# Substitutions in a minibinder against RimM

The binder covers a surface of short strands and loops near the C-terminus of ribosome maturation factor RimM from Candidatus Berkiella cookevillensis. This surface mixes aromatic and aliphatic side chains with charged ones and exposed backbone. Every structure and binding outcome described here comes from computation, not from experimental measurement.

Target sequence: MKLNSPEMPAMMHSSQRATEDKSYVIIGRLGRSYGLEGWQHVQSFTHPIENIFEYKRWFILQRNEWQPMTVEHSKMHGKSWIVHLSGILQKEQAALLSNKPIAVLRSELPAPSEGEFYWSDLEGLAVVTKEGVALGTIDYLYENTGLDIMVIKDKAKERHVPFIWQETVVGVDLQSRLVTLDWDFDIN

Starting minibinder, 65 residues: MRLDENAKLIAEVKIPTKDGILEFNVYVTKSGFAILEMINVNKELFRKYFKEIKKATKKAIKEAQ

In silico complex, binder last:
Amino acid sequence: MKLNSPEMPAMMHSSQRATEDKSYVIIGRLGRSYGLEGWQHVQSFTHPIENIFEYKRWFILQRNEWQPMTVEHSKMHGKSWIVHLSGILQKEQAALLSNKPIAVLRSELPAPSEGEFYWSDLEGLAVVTKEGVALGTIDYLYENTGLDIMVIKDKAKERHVPFIWQETVVGVDLQSRLVTLDWDFDIN
Amino acid sequence: MRLDENAKLIAEVKIPTKDGILEFNVYVTKSGFAILEMINVNKELFRKYFKEIKKATKKAIKEAQ
């Protein structure tokens, strides 16, 4: 899962609205109640959609605050998922949560698979070739035809390098903040 | 994709392969670096044909000089 945070608006204040709190990542939305005993539908924004249930604790936006809620049960019903949240025992209680965003803490996002990295973790890293030539730092990334492209800047110099694990990118060290490339498209 | 406004298109490259004709554009920045804009080359095709893409890109750059 690739997450890229937009820059905060210039009007942001110390008392942020809950939906603008970057420590929370919206992963779905509660739907209408299902049945009489507190079940309700879930719209998942994860890929695949059932990954939303890998999270044991959800935060539901209520009165402009993220309130923790425990997922007790989930099941497929027809073509959609339904959930039973702890403490939601009746249809009327579930209905009060209808259409509310579901979030998790950013710190709870899964570690990426080998060779996959969040764009925000790559931005700002120093870049060298495997021969030791410094190329600058990663300024931003963009996508082209399913390829992630790193934009690497060194003063006025700008390189666009596809991120292909074990082909163009031979190493990423997040602790030392270094990316090592096998790339030789310089014209000079 | 956000190109430098001064990047110049120098070639429209087509590479015939057994998986189809690969198409991409080559731009050169004012600092002299090539930027590849893929038209129909996804990640799997890029990886599979990386050597051919590199060779064709370098040829296009040399011919534009």

Each step modifies the best design so far, called the baseline, and is compared with it. Substitutions always refer to the binder.

## 1. M1->R/V28->M

Binder M1, in the N-terminal loop, rests against target Y142, and binder V28, in the second strand, meets target I187. Introduced into the baseline, M1->R/V28->M produces a predicted loss in binding.

The variant has no reliable pose, so its contacts are unknown. Arginine brings charge to an aromatic contact, and methionine is longer and more flexible than valine; either could be responsible. The starting design remains the baseline.

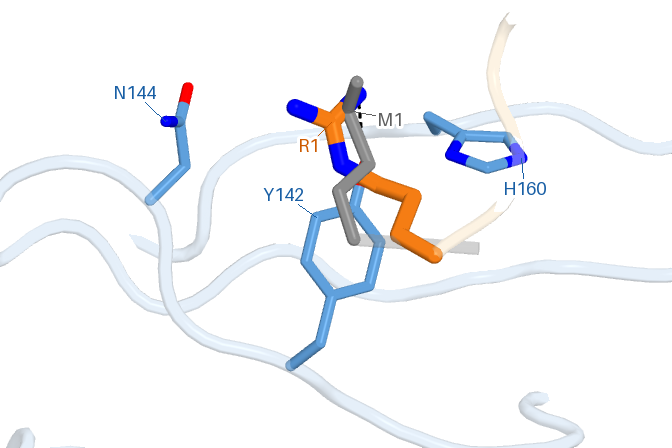
M1->R near target Y142, N144 and H160, with the old side chain gray, the new one orange and target residues blue. In every panel, a dashed line is a polar contact in that particular model; a bond that most other predictions lack is treated as absent in the text.

## 2. M38->P/N42->T

Binder M38, in the third strand, hydrogen-bonds through its backbone to target N144 and lies against T145. Binder N42, in the following loop, only grazes target T145 and L147. The M38->P/N42->T variant is expected to lose much affinity for the target.

No binding mode is modelled with confidence. Proline lacks an amide hydrogen and fits poorly in strands, making it the likelier cause, although the substitutions are not tested separately. Both are discarded.

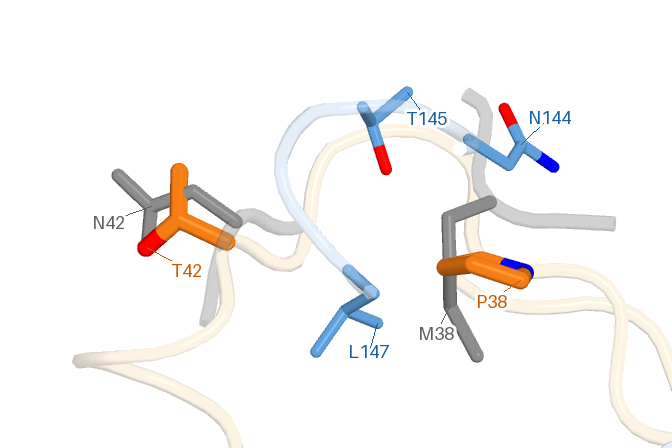
M38->P/N42->T beside target N144, T145 and L147.

## 3. F46->Y/R47->Y

Both positions lie in the binder's helix. F46 sits against target L147, P162 and I164, while R47 forms a salt bridge with target E167 and a hydrogen bond to the W165 backbone. The predicted effect of F46->Y/R47->Y on binding is a large reduction.

The variant's placement is uncertain. Tyrosine at 46 would bring a hydroxyl into a nonpolar patch, and tyrosine at 47 cannot form a salt bridge, so both may contribute. The baseline stands.

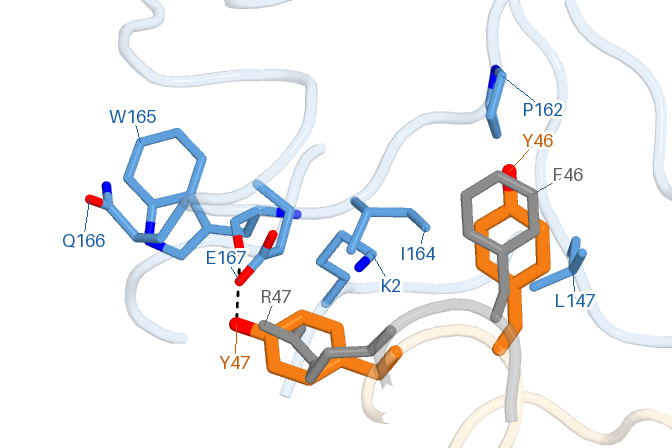
F46->Y/R47->Y with target L147, P162, I164, W165 and E167.

## 4. M38->L/K43->R

Binder M38 contacts target N144 and T145, and binder K43, in the helix, leans on target L147. Following M38->L/K43->R, computed binding is reduced.

L38 keeps the backbone hydrogen bond and touches both N144 and T145, while R43 still meets L147. These contacts do not explain the loss, which shows that even conservative substitutions can carry a cost. Neither is kept.

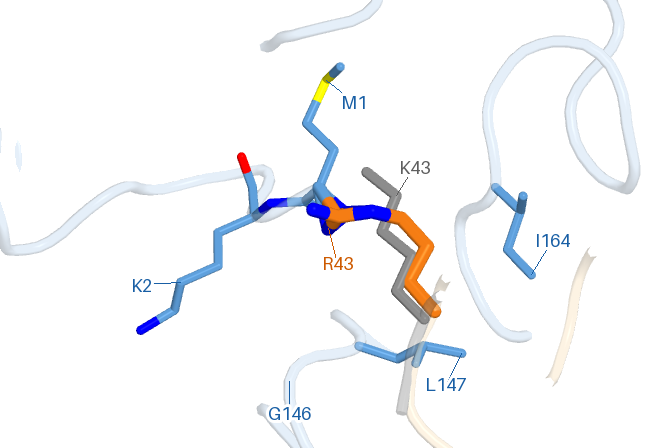
K43->R near target G146, L147 and I164.

## 5. F46->V/K54->R

Binder F46 covers the target's L147, P162 and I164. Farther along the helix, binder K54 pairs with target D184 and rests against F185. In the baseline, F46->V/K54->R produces a large predicted loss in binding.

No dependable pose emerges. Arginine preserves the positive charge, whereas valine is much smaller than phenylalanine and less suited to a helix. An underfilled patch at 46 is therefore plausible but unproven, and the pair is dropped.

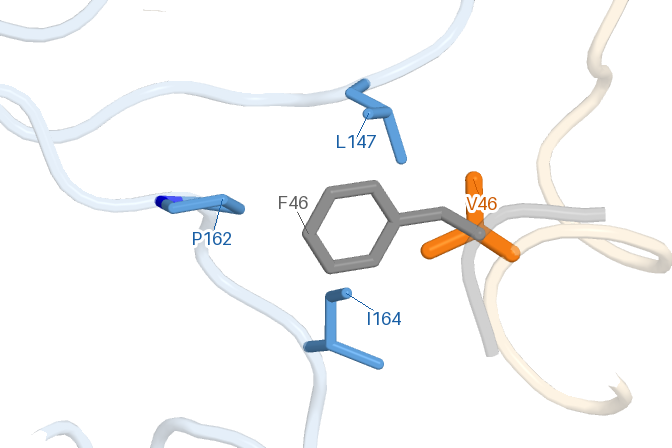
F46->V facing target L147, P162 and I164.

## 6. M1->Y/T57->M

Binder M1 contacts target Y142, and binder T57, in the helix, contacts target F185. The M1->Y/T57->M variant is expected to bind far more weakly.

Its position on the target is unresolved. Both substitutions add bulk beside an aromatic ring, and there may be too little room at one or both sites. The baseline is unchanged.

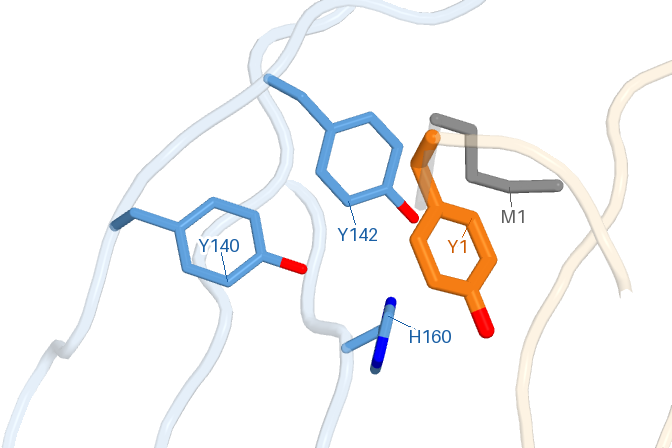
M1->Y near target Y140, Y142 and H160.

## 7. R2->L/F46->Y

Binder R2, in the N-terminal loop, lies against target Y140 and hydrogen-bonds to it through the backbone. Binder F46 occupies the nonpolar patch around target P162. Judged against the baseline, the modelled effect of R2->L/F46->Y is a reduction in binding.

The pose is again unreliable. Tyrosine at 46 also accompanies the loss in step 3, consistent with a poorly accommodated hydroxyl, but R2->L may share the blame here. Neither is carried forward.

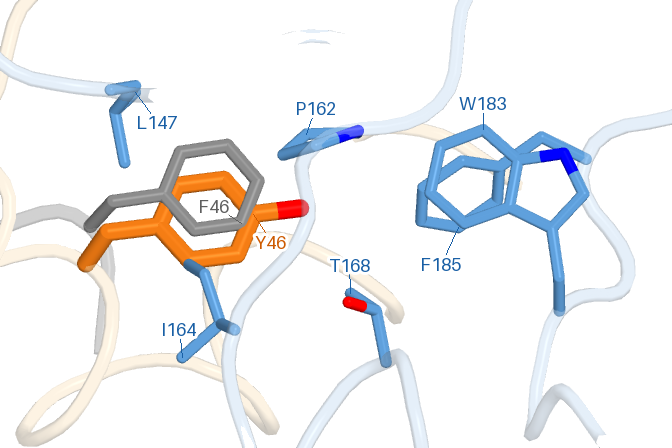
F46->Y among target L147, P162, I164, W183 and F185.

## 8. F33->L/F46->W

Binder F33, in the third strand, touches target K157, R159 and D186, while binder F46 touches target L147, P162 and I164. Following F33->L/F46->W, predicted binding is essentially unaltered.

L33 keeps K157 and R159 but leaves D186. W46 retains P162 and I164 and exchanges L147 for F185. Elsewhere, binder V28 loses target I187, and binder K58 loses its salt bridge to target D184. A large, mostly nonpolar ring appears acceptable at 46, unless the two substitutions offset each other. The starting design stays as the baseline.

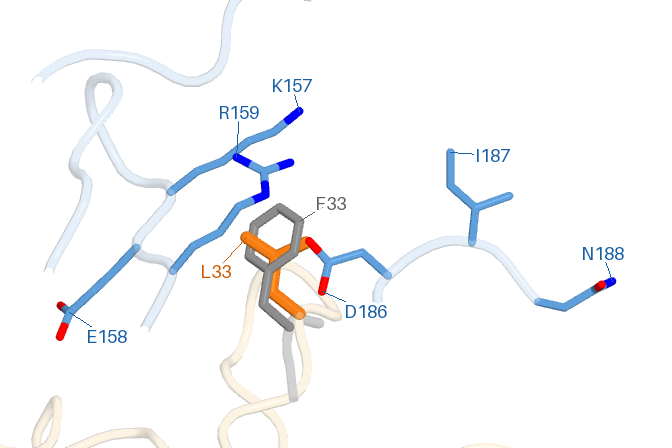
F33->L with target K157, R159 and D186.

## 9. D4->F/F33->V

Binder D4, in the N-terminal loop, lies close to the like charge of target E158. Binder F33 spans target K157, R159 and D186. Introduced together, D4->F/F33->V produces a large predicted gain in binding.

F4 removes the charge pairing and settles against target H160. V33 keeps K157 and R159, while binder V28 and I61 both lose contact with target I187. Relief of repulsion could help, as could valine's preference for strands, but this step cannot separate them. The variant becomes the baseline.

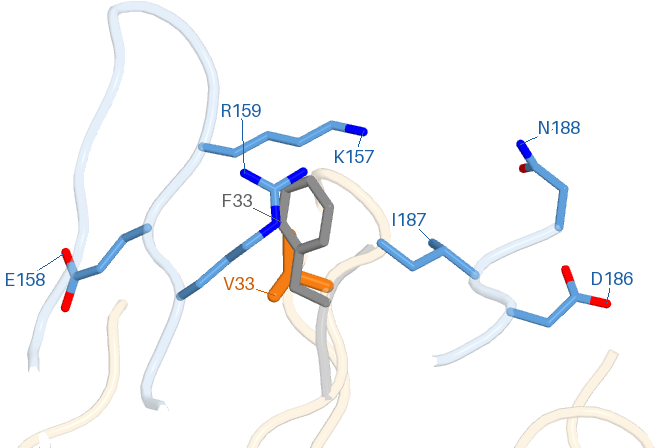
F33->V with target K157, R159 and D186.

## 10. S31->G/V41->Y

Binder S31, in the loop before the third strand, only brushes target A156 and K157 in the new baseline. Binder V41, in the loop after that strand, makes a backbone hydrogen bond to target T145. The S31->G/V41->Y variant is expected to lose much of its affinity.

It cannot be placed with confidence. Glycine may loosen the first loop, or the bulky tyrosine may displace the second from T145. Both are discarded.

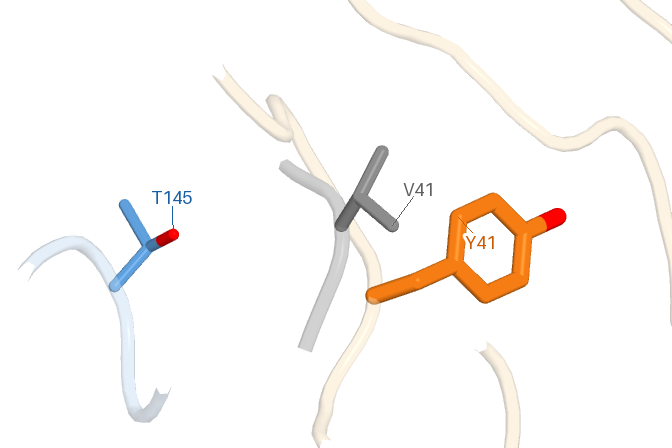
V41->Y beside target T145.

## 11. L3->V/F46->E

Binder L3, in the N-terminal loop, rests on target Y142, and binder F46 now contacts target W183 as well as L147, P162 and I164. The computed effect of L3->V/F46->E on binding is a large reduction.

There is no trustworthy pose. Burying a carboxylate among nonpolar side chains is costly, which makes E46 the leading suspect, although the shorter V3 may also reach Y142 less well. The baseline is retained.

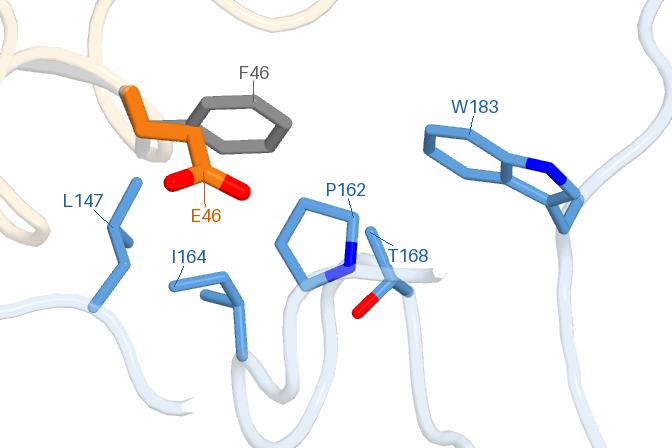
F46->E, with the variant laid onto the earlier design's pose, among target L147, P162, I164 and W183.

## 12. F4->D/I39->L

Binder F4 lies against target H160, and binder I39, in the loop after the third strand, has marginal contact with target T145. Following F4->D/I39->L, predicted binding is about the same.

The restored D4 has no persistent target contact, L39 remains peripheral, and binder I61 regains target I187. Because reverting position 4 costs little, F33->V probably supplies most of the gain in step 9, provided I39->L is not masking a loss. The baseline keeps F4 and I39.

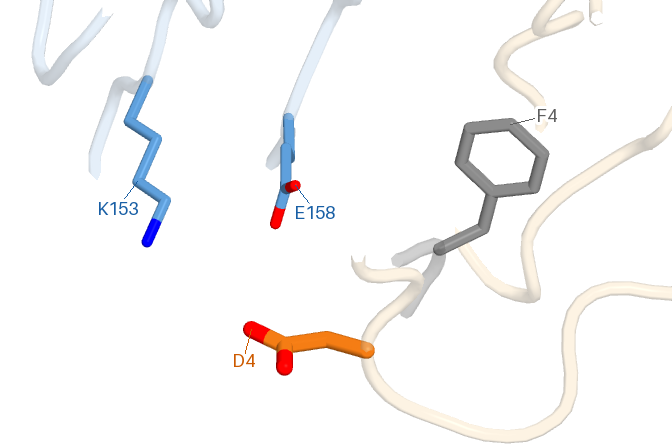
F4->D, with the old binder laid onto the new pose, near target K153 and E158.

## 13. E37->Y/F50->L

Binder E37, in the third strand, scarcely reaches target N144. Binder F50, in the helix, contacts target E167, T168 and W183. Introduced into the baseline, E37->Y/F50->L produces a predicted gain in binding.

Y37 lies against N144, while L50 keeps only E167. Binder G32 and A34 gain backbone-to-backbone hydrogen bonds with target I187 and F185, respectively, and binder V28 regains I187. The salt bridge between binder K58 and target D184 is lost.

The smaller leucine may let the target's C-terminal segment settle against the third strand, and tyrosine may add useful packing, but neither effect is isolated. This variant becomes the baseline.

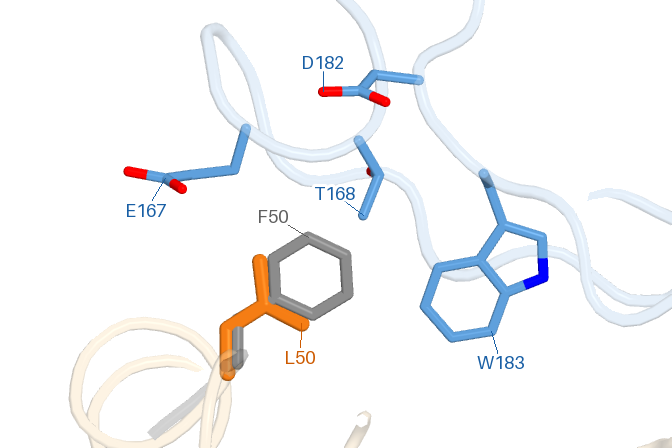
F50->L near target E167, T168 and W183.

## 14. I35->H/M38->Q

Both positions belong to the binder's third strand. I35 rests against target H160, and M38 contacts target N144 and T145, with a backbone hydrogen bond to N144. The I35->H/M38->Q variant is expected to bind much more weakly.

H35 hydrogen-bonds to the backbone of target E158 and H160 and touches R159 and H160. Q38, however, loses the hydrogen bond and only skims N144. Binder K43 loses target I164, while binder I61 gains target F185. The new polar contacts apparently do not make up for the lost anchoring and the cost of shedding water. Neither substitution is kept.

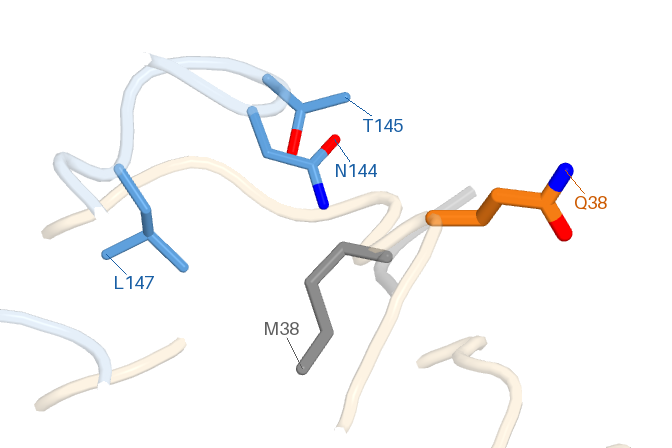
M38->Q beside target N144, T145 and L147.

## 15. F46->Q/I61->V

Binder F46 sits among target L147, P162, I164 and W183, and binder I61, late in the helix, meets target I187. Against the baseline, the predicted effect of F46->Q/I61->V on binding is a large reduction.

The variant lacks a reliable pose. Glutamine is uncharged yet polar, so the result suggests that this patch needs nonpolar bulk, although shortening I61 may contribute. The baseline holds.

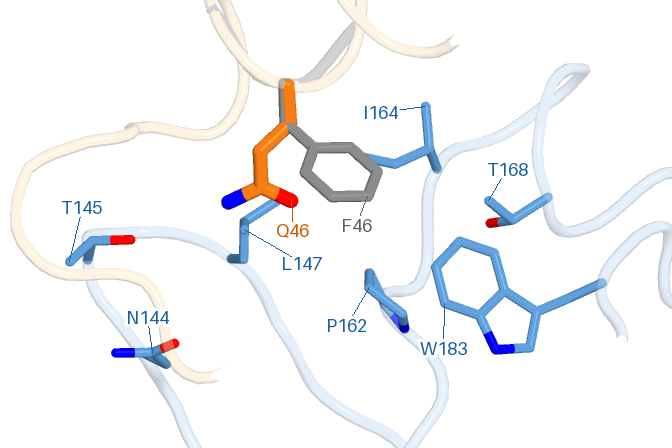
F46->Q, with the variant laid onto the earlier design's pose, among target L147, P162, I164 and W183.

## Final design

The best design is the variant from step 13, carrying D4->F/F33->V/E37->Y/F50->L. It is predicted to bind far better than the starting design, and its interface is modelled with confidence.

Final sequence: MRLFENAKLIAEVKIPTKDGILEFNVYVTKSGVAILYMINVNKELFRKYLKEIKKATKKAIKEAQ

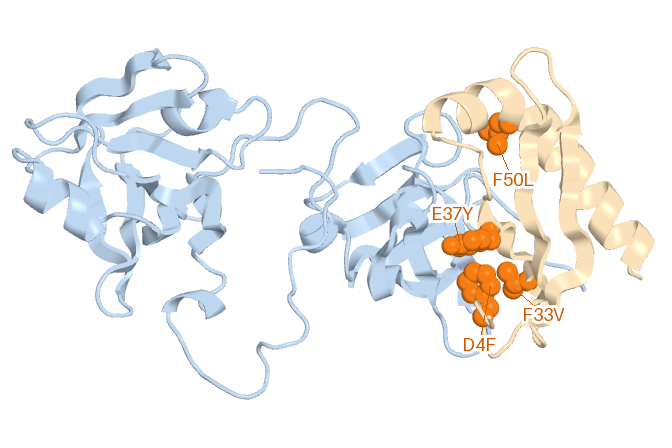
The whole final complex, with the target pale blue, the binder pale orange and the side chains that differ from the start as orange spheres.

## What the target wants from a binder

The predictions favor a large nonpolar aromatic at binder position 46, facing target L147, P162, I164 and W183. Phenylalanine is retained and tryptophan appears tolerated, whereas tyrosine, valine, glutamate and glutamine all accompany losses. Since every step changes two residues, these preferences are inferences.

Along the third strand and the following loop, the favored design forms backbone hydrogen bonds from binder G32, A34, M38 and V41 to target I187, F185, N144 and T145, respectively. It places a compact valine at 33 against target K157 and R159, isoleucine at 35 against H160, and tyrosine at 37 against N144. Methionine is the safest choice at 38, where proline, leucine and glutamine each appear in variants predicted to be weaker.

In the helix, the favored design keeps K43 against target L147 and I164, R47 against the W165 backbone and E167, and leucine at 50. Binder K54, T57 and K58 surround target F185, while V28 and I61 cover target I187. Position 4 seems permissive, and the salt bridges to target D184 appear dispensable. The predictions argue against proline in the third strand, extra bulk at 41 or 57, and polar side chains in place of the nonpolar ones at 35, 38 and especially 46.